# Mutations in a minibinder against the Archaeoglobus fulgidus BUD32 homolog

The target was the probable serine/threonine-protein kinase BUD32 homolog from Archaeoglobus fulgidus.

Target sequence: MKVYLGGEAEVKILENVVVKTRIPKRYRIKELDRELRLRRTKMEAKIISAARRAGVPTPIVLDVEEDTIVMERIYGEAVKDVMSKDVSREVGRMAAKLHRAGIIHGDITPMNLILSNSRIYFVDFGLAFFDNKVEPMGVDVHVYFESLKASFENWERLRDAFIEGYLAEGGSEEVIERAKEIEERGRYVERVSMG

Starting binder: LNETPEEEKELIKESLTPEGAKMMQELDRLVELYVRYKKEGDEEAGRLFEKFLKGFKEGLKKMPEKVREVMQDELRKAMESVD

Computed backbone of the complex, before any changes:
Amino acid sequence: MKVYLGGEAEVKILENVVVKTRIPKRYRIKELDRELRLRRTKMEAKIISAARRAGVPTPIVLDVEEDTIVMERIYGEAVKDVMSKDVSREVGRMAAKLHRAGIIHGDITPMNLILSNSRIYFVDFGLAFFDNKVEPMGVDVHVYFESLKASFENWERLRDAFIEGYLAEGGSEEVIERAKEIEERGRYVERVSMG
Amino acid sequence: LNETPEEEKELIKESLTPEGAKMMQELDRLVELYVRYKKEGDEEAGRLFEKFLKGFKEGLKKMPEKVREVMQDELRKAMESVD
């Protein structure tokens, strides 16, 4: 059994299941905290299932109770450890499927992706929500590009492979352009702050 | 913030509107990024935090003043709990 604690949830990894329990936030009004945790737990389970129906590999949700999700354990390699252009292209294809289904993942990083039986599983929808707008899709893509830059020397080739897969699966060019604008917006803001 | 029970119920209600819930989600994303930066040494999480913090502050301007104050206070407290 592995247990790890994020800023949002405790995750217990058992032989056949993963148990994710949202952590109360002591700095929040207690009733608000509980209501948000219950709503987000239910929404997360709904989104995991919707992503799966859209053709994106995700854990099967086995049970949902209050602040806890019990789901299928996915055995495989974290994408962080097995990244390649082919893997990044497939991540792009899957991200396009999510966005076409109106799903924003919120945290597309190699640590949240598992390669298992030649499929890329998206795990951890803890920040996910439904939205059909270009801006949140662009943010989703930007988060992935920043994670590539942080982890891989060849990140530009991996980024380009992602874009190829994203567009090939029917992802919008406007979303890719928005992700590039978001990157440049950050650089512009830094120079303005200094000047 | 020390709210009366009636003020607390109104704050909860406004925080759970579609707009308030989105801002609470953005707050939680900021906290997650800050935790990654401080606890795991994830420098890119720190840069994303800075970038998303600016958008969060702009979004707060659209919220009722009391809700804005509570969310700002929560972010500050969350960061202090990690430091």

All structures and binding effects here were computed, so experiments might show something different.

## 1. p.Arg36His

Binder Arg36 formed a salt bridge with target Asp107. With histidine there, predicted binding was weaker than for the starting design. His36 made no lasting contact, probably because a shorter, mostly neutral side chain could not replace the charge pair.

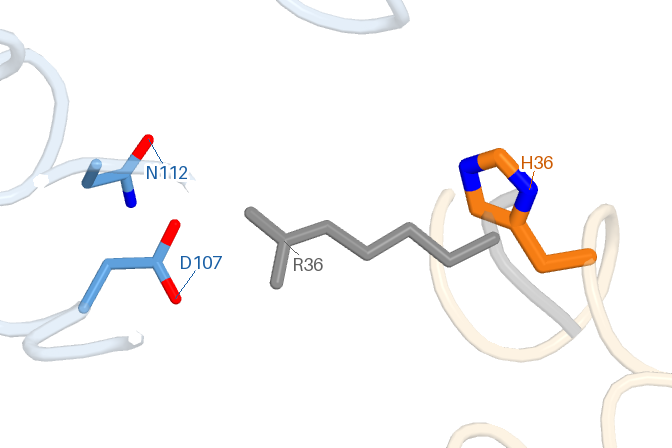
p.Arg36His near target Asp107 and Asn112, with the old side chain gray, the new one orange and target residues blue. Throughout, dashed lines are the polar contacts of just the one model drawn; the text counts only contacts that most of the models share.

## 2. p.Met24Glu, p.Glu32Leu, p.Ala78Gly

Binder Met24 lay against target Arg28 and Leu36, Glu32 hydrogen-bonded to the target's Gly7 backbone, and Ala78 touched target Tyr27. Predicted binding was essentially unchanged, and the starting design stayed. Glu24 gained a salt bridge to Arg28 while binder Glu74 lost its own, possibly an even trade. The new Leu32 and Gly78 only grazed the target.

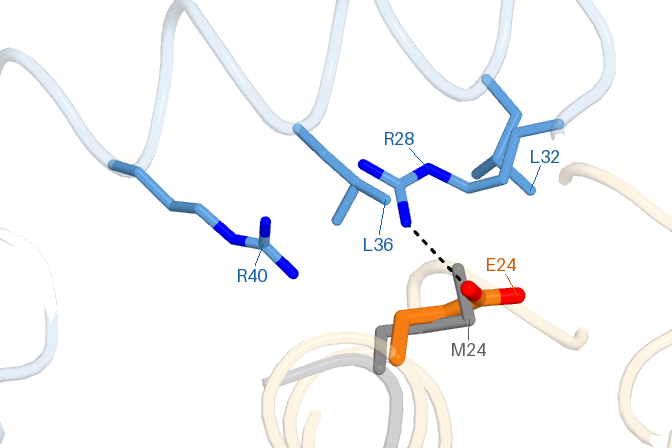
p.Met24Glu with target Arg28, Leu32, Leu36 and Arg40.

## 3. p.Glu8Phe, p.Glu74Ile

Binder Glu8 rested on target Ile29, while Glu74 touched target Tyr27 and paired with Arg28. This mutant was expected to be a far weaker binder than the start. It could not be placed reliably on the target, so contacts offered no explanation, although isoleucine could not have kept the salt bridge.

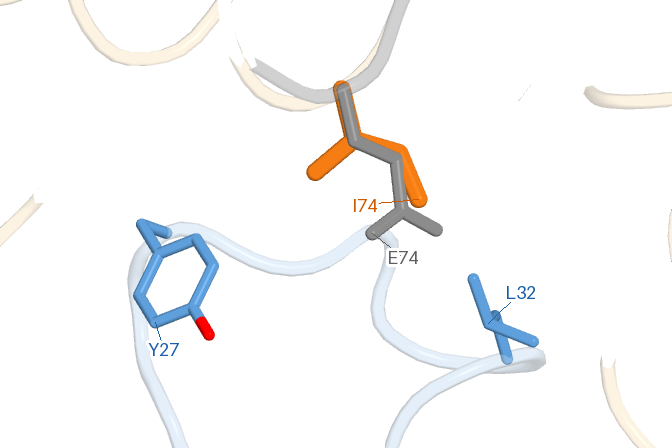
p.Glu74Ile near target Tyr27 and Leu32, with the old binder overlaid on the new pose.

## 4. p.Glu8Pro, p.Ala21Val, p.Gln25Tyr

Binder Glu8 touched target Ile29, Ala21 skimmed target Arg40, and Gln25 hydrogen-bonded to Arg40 and the target's Leu127 backbone. The result was a poorer predicted binder. Val21 reached target Leu36, but Pro8 lost contact and Tyr25 leaned on Arg40 without either hydrogen bond. Those losses, or proline straining the first helix, may have been responsible.

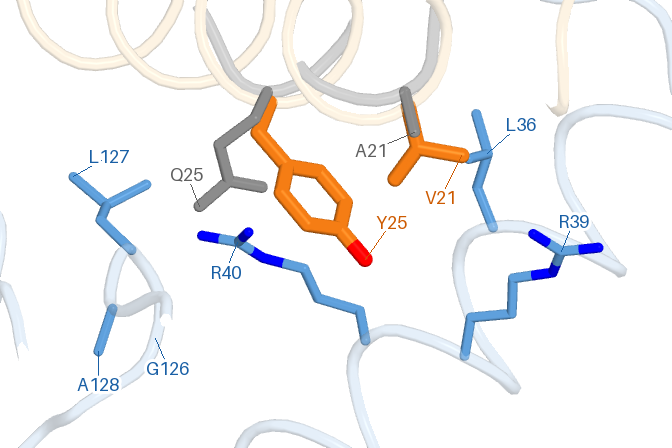
p.Gln25Tyr and p.Ala21Val with target Leu36, Arg40 and Leu127.

## 5. p.Val31Ile, p.Arg36Lys, p.Glu74Tyr

Binder Val31 brushed target Tyr27, while Arg36 and Glu74 paired with target Asp107 and Arg28, respectively. Predicted binding was much weaker. Ile31 and Tyr74 both met Tyr27, and Tyr74 hydrogen-bonded to the target's Ile29 backbone, but losing both salt bridges probably outweighed that. Despite its charge, Lys36 found no stable partner.

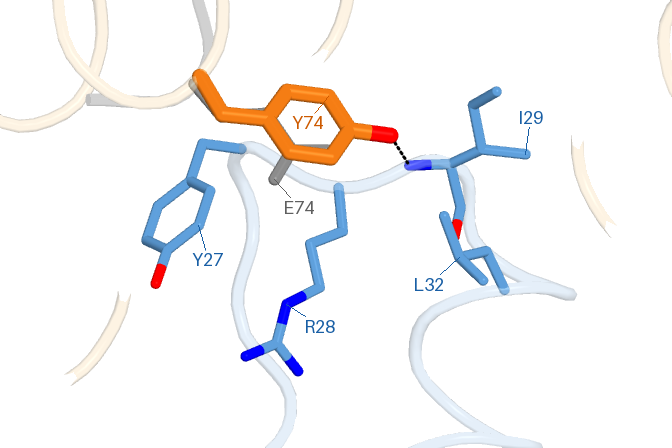
p.Glu74Tyr with target Tyr27, Arg28 and Ile29.

## 6. p.Leu16Trp, p.Glu74Asp

Binder Leu16 nestled among target Leu32, Glu35, Leu36 and Arg39, and Glu74 paired with target Arg28. The mutant was a much poorer predicted binder than the start. Trp16 retained only Leu36 and Arg39, and Asp74 lost the salt bridge. Tryptophan may have been too bulky and aspartate too short, though their effects were not separated.

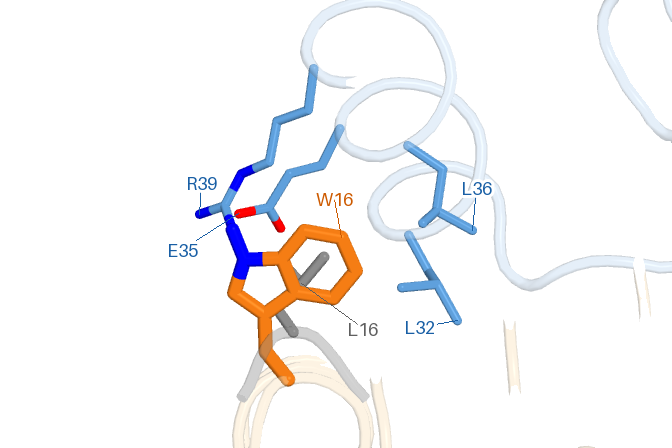
p.Leu16Trp with target Leu32, Glu35, Leu36 and Arg39.

## 7. p.Glu44Ala

Binder Glu44, in the third helix, touched target Ala150 and sat close to the negatively charged target Glu146. Predicted binding was stronger with alanine, making this the best design so far. Ala44 settled against Glu146, suggesting that removing the repulsion let the surfaces meet more comfortably.

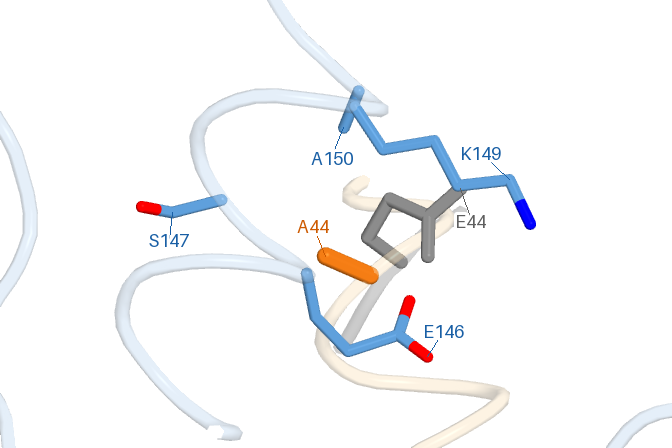
p.Glu44Ala with target Glu146, Ser147, Lys149 and Ala150.

## 8. p.Glu32Leu, p.Ala78Gly, p.Ser81Glu

In the Ala44 design, binder Glu32 only skimmed target Gly7 and Glu8, Ala78 touched target Tyr27, and Ser81 had no regular partner. This mutant was expected to be a stronger binder, and all three mutations were carried forward. Binder Leu32 lay against target Glu8 and Leu127, while Glu81 met Tyr27 as Gly78 largely let go. The first two mutations had also appeared in mutant 2 without a net gain, so Glu81 or the different background may have mattered.

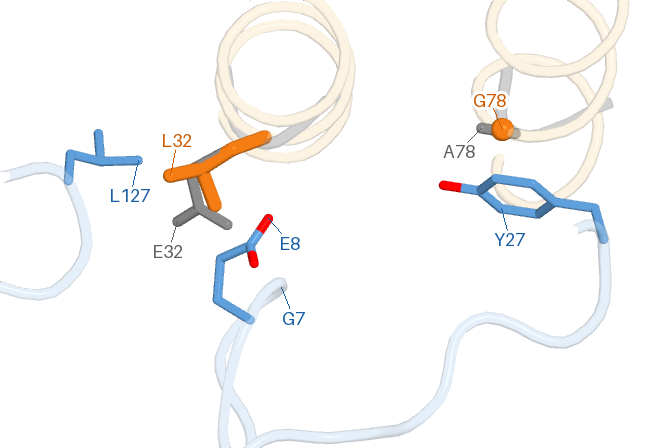
p.Glu32Leu and p.Ala78Gly with target Gly7, Glu8, Tyr27 and Leu127.

## 9. p.Leu11Ile, p.Ser15Leu

Binder Leu11 had no consistent contact, and Ser15 touched target Leu32. Predicted binding stayed about level with the best design so far, and neither mutation was kept. Ile11 merely brushed target Ile29, and Leu15 had the same partner as serine, so its extra bulk apparently added little.

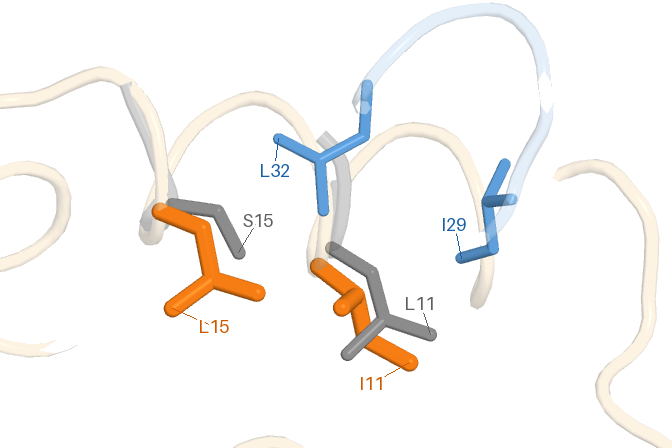
p.Ser15Leu and p.Leu11Ile with target Ile29 and Leu32.

## 10. p.Leu48Glu, p.Gly78Ile

Binder Leu48 rested on target Val143 and Glu146, while Gly78 scarcely reached target Tyr27. Predicted binding became far weaker. Glu48 hydrogen-bonded to target His142 but left Val143 and put a negative charge beside Glu146, probably recreating the kind of repulsion removed at position 44. Ile78 met Tyr27 and could also have contributed to the decline.

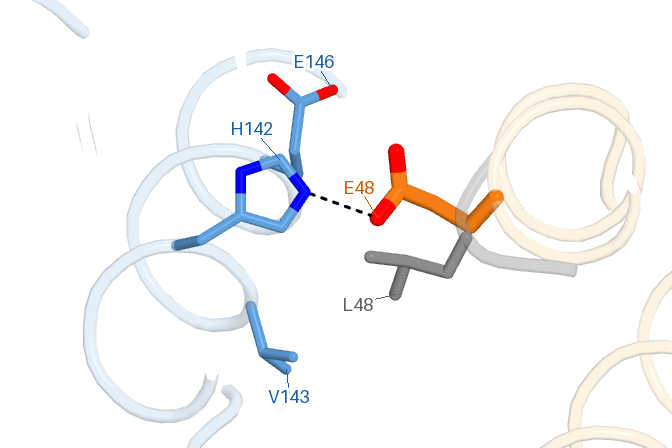
p.Leu48Glu with target His142, Val143 and Glu146.

## 11. p.Phe52His

Binder Phe52 covered target Val139 and Val143. Histidine made no appreciable difference to predicted binding, and phenylalanine stayed. His52 only grazed Val139, suggesting that this hydrophobic contact was dispensable or that new contacts elsewhere compensated.

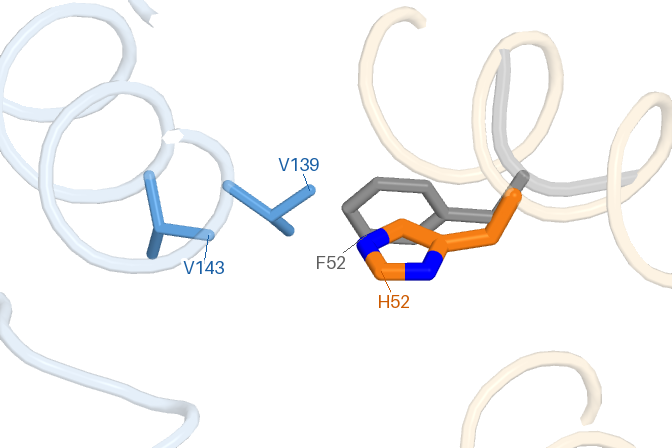
p.Phe52His with target Val139 and Val143.

## 12. p.Glu3Leu, p.Leu11Val

Neither Glu3, in a binder loop, nor Leu11, in its first helix, consistently touched the target. The mutant was a slightly better predicted binder and became the best design so far. Val11 sat against target Ile29, which Leu3 also brushed. A little more hydrophobic cover there could explain the small gain.

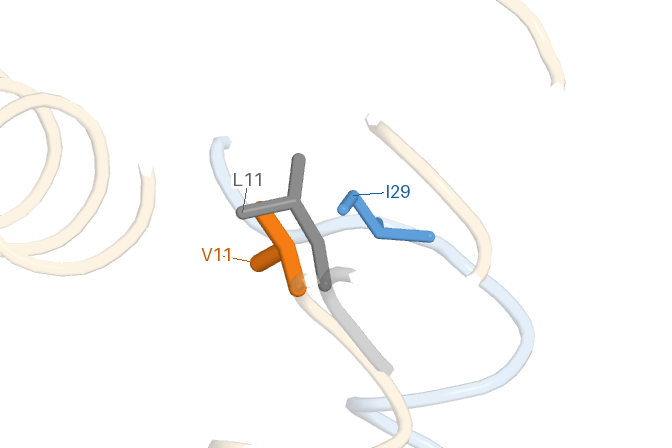
p.Leu11Val with target Ile29.

## 13. p.Ser15Met, p.Met24Phe, p.Gln25Tyr

Binder Ser15 touched target Leu32, Met24 lay on target Arg28 and Leu36, and Gln25 hydrogen-bonded to target Arg40. Together, the mutations made predicted binding weaker. Met15 and Phe24 both contacted target Leu32, while Tyr25 traded Arg40 for target Leu127 and Phe129. Binder Leu16 lost target Leu32 and Leu36, perhaps crowded out by the larger side chains.

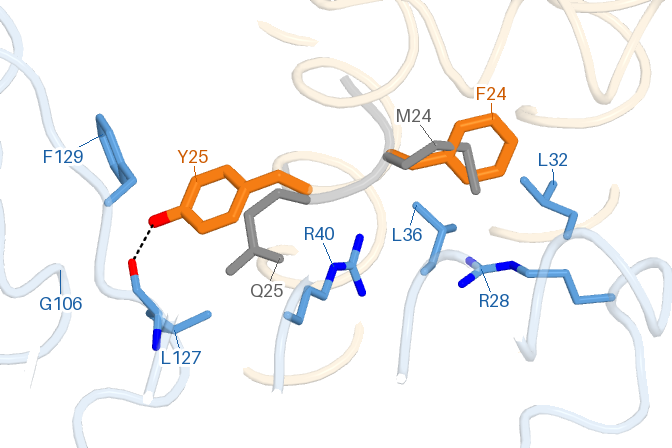
p.Met24Phe and p.Gln25Tyr with target Arg28, Leu32, Leu36, Arg40, Leu127 and Phe129.

## 14. p.Met24Gln, p.Leu32Glu, p.Lys51Phe

Binder Met24 touched target Arg28 and Leu36, and binder Leu32 touched target Glu8 and Leu127. Binder Lys51 hydrogen-bonded to target His142 and paired with Glu146. Predicted binding hardly moved, and nothing was kept. Gln24 hydrogen-bonded to Arg28 and Phe51 met target Val139, His142 and Ile182, possibly offsetting the lost salt bridge and the return of an acid beside target Glu8.

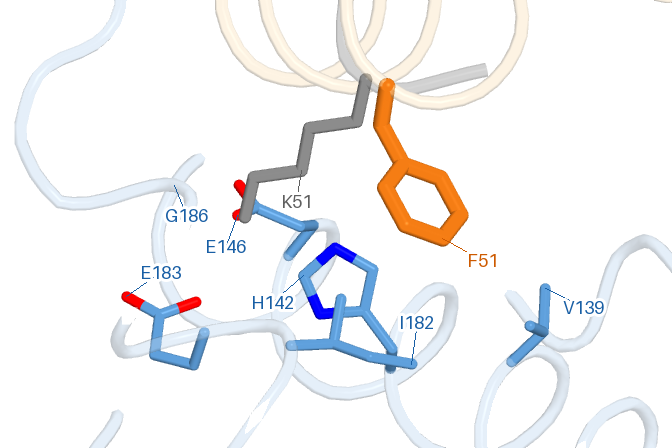
p.Lys51Phe with target Val139, His142, Glu146 and Ile182.

## 15. p.Glu81Tyr

Binder Glu81 rested against target Tyr27. With tyrosine, predicted binding was much the same, so glutamate remained. Tyr81 made no persistent contact, which suggested that this position contributed little by itself.

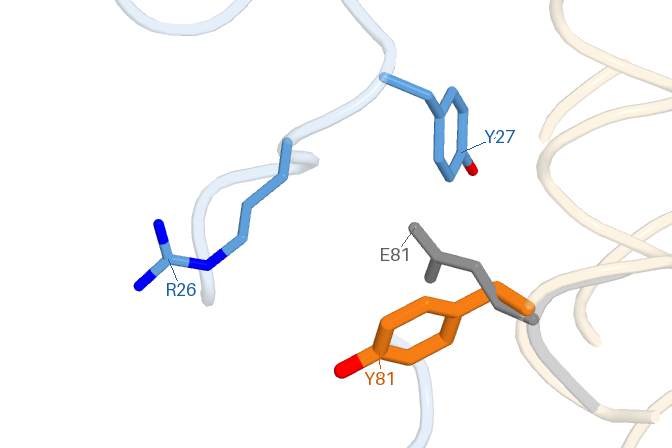
p.Glu81Tyr with target Arg26 and Tyr27.

## 16. p.Ile12Glu, p.Gly78Leu

Binder Ile12 lay against target Ile29 and Glu31, and Gly78 skimmed target Tyr27. This mutant was expected to be a weaker binder than the best design so far. Glu12 left Ile29 and brought its charge near Glu31, a likely penalty. Leu78 reached Tyr27, but binder Glu74 lost its packing against target Arg28, so either mutation could have mattered.

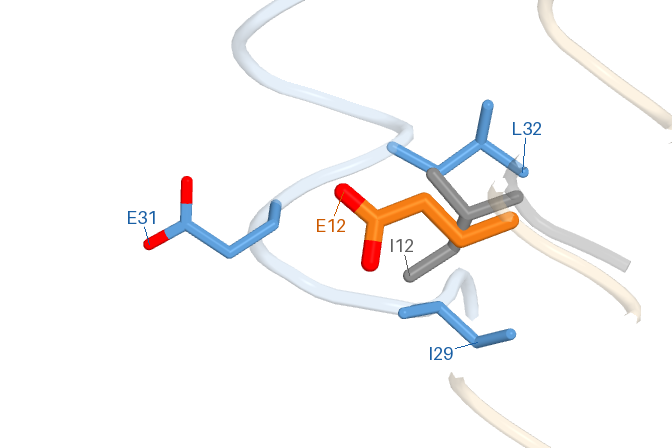
p.Ile12Glu with target Ile29, Glu31 and Leu32.

## 17. p.Met24Trp, p.Leu32Phe

Binder Met24 contacted target Arg28 and Leu36, and binder Leu32 contacted target Glu8 and Leu127. Predicted binding was about equal, and neither mutation was adopted. Trp24 added target Leu32 and Phe32 added target Asp107, but binder Val11 and Leu16 lost some packing, perhaps cancelling the gains.

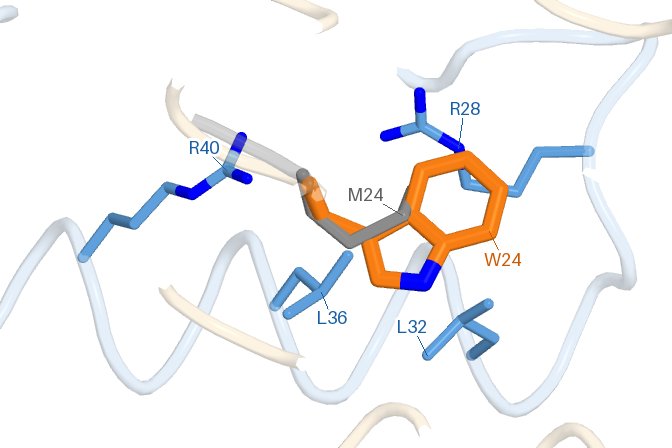
p.Met24Trp with target Arg28, Leu32, Leu36 and Arg40.

## The final design and what the target wants

The best design overall was mutant 12, carrying p.Glu3Leu, p.Leu11Val, p.Glu32Leu, p.Glu44Ala, p.Ala78Gly and p.Ser81Glu. It was a far better predicted binder than the start, with a confidently modelled interface.

Final sequence: LNLTPEEEKEVIKESLTPEGAKMMQELDRLVLLYVRYKKEGDEAAGRLFEKFLKGFKEGLKKMPEKVREVMQDELRKGMEEVD

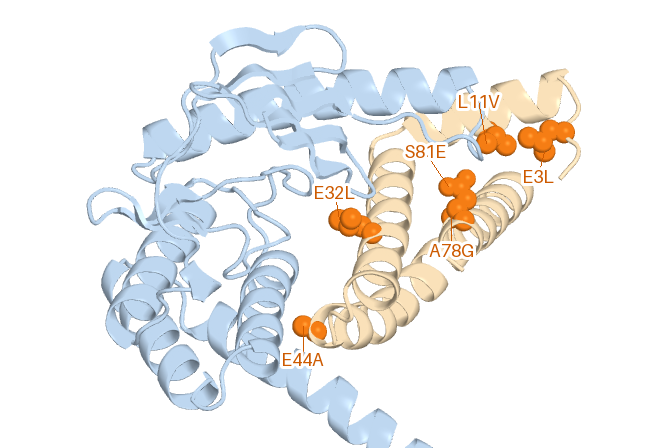
The final complex, with the target pale blue, the binder pale orange and side chains that differ from the start as orange spheres.

The predictions favored long charged side chains at two binder positions, Arg36 for target Asp107 and Glu74 for target Arg28, although position 74 was never changed alone. Binder Asp28, never mutated, bridged target Arg28 and Arg40, and Gln25 also bonded to Arg40. Moderately sized hydrophobic residues at binder positions 11, 12 and 16 suited the target's Ile29, Leu32 and Leu36 patch, while uncharged Ala44 and Leu48 suited the surface around target Glu146. Binder positions 24, 32, 52 and 81 appeared more tolerant.

The predictions disfavored acids facing target Glu146 or Glu31, with the clearest evidence at binder position 44. Mutants with Trp16, Tyr25, a bulky residue at 78 or a replacement for binder Glu8 were also poorer predicted binders, though each carried other mutations too.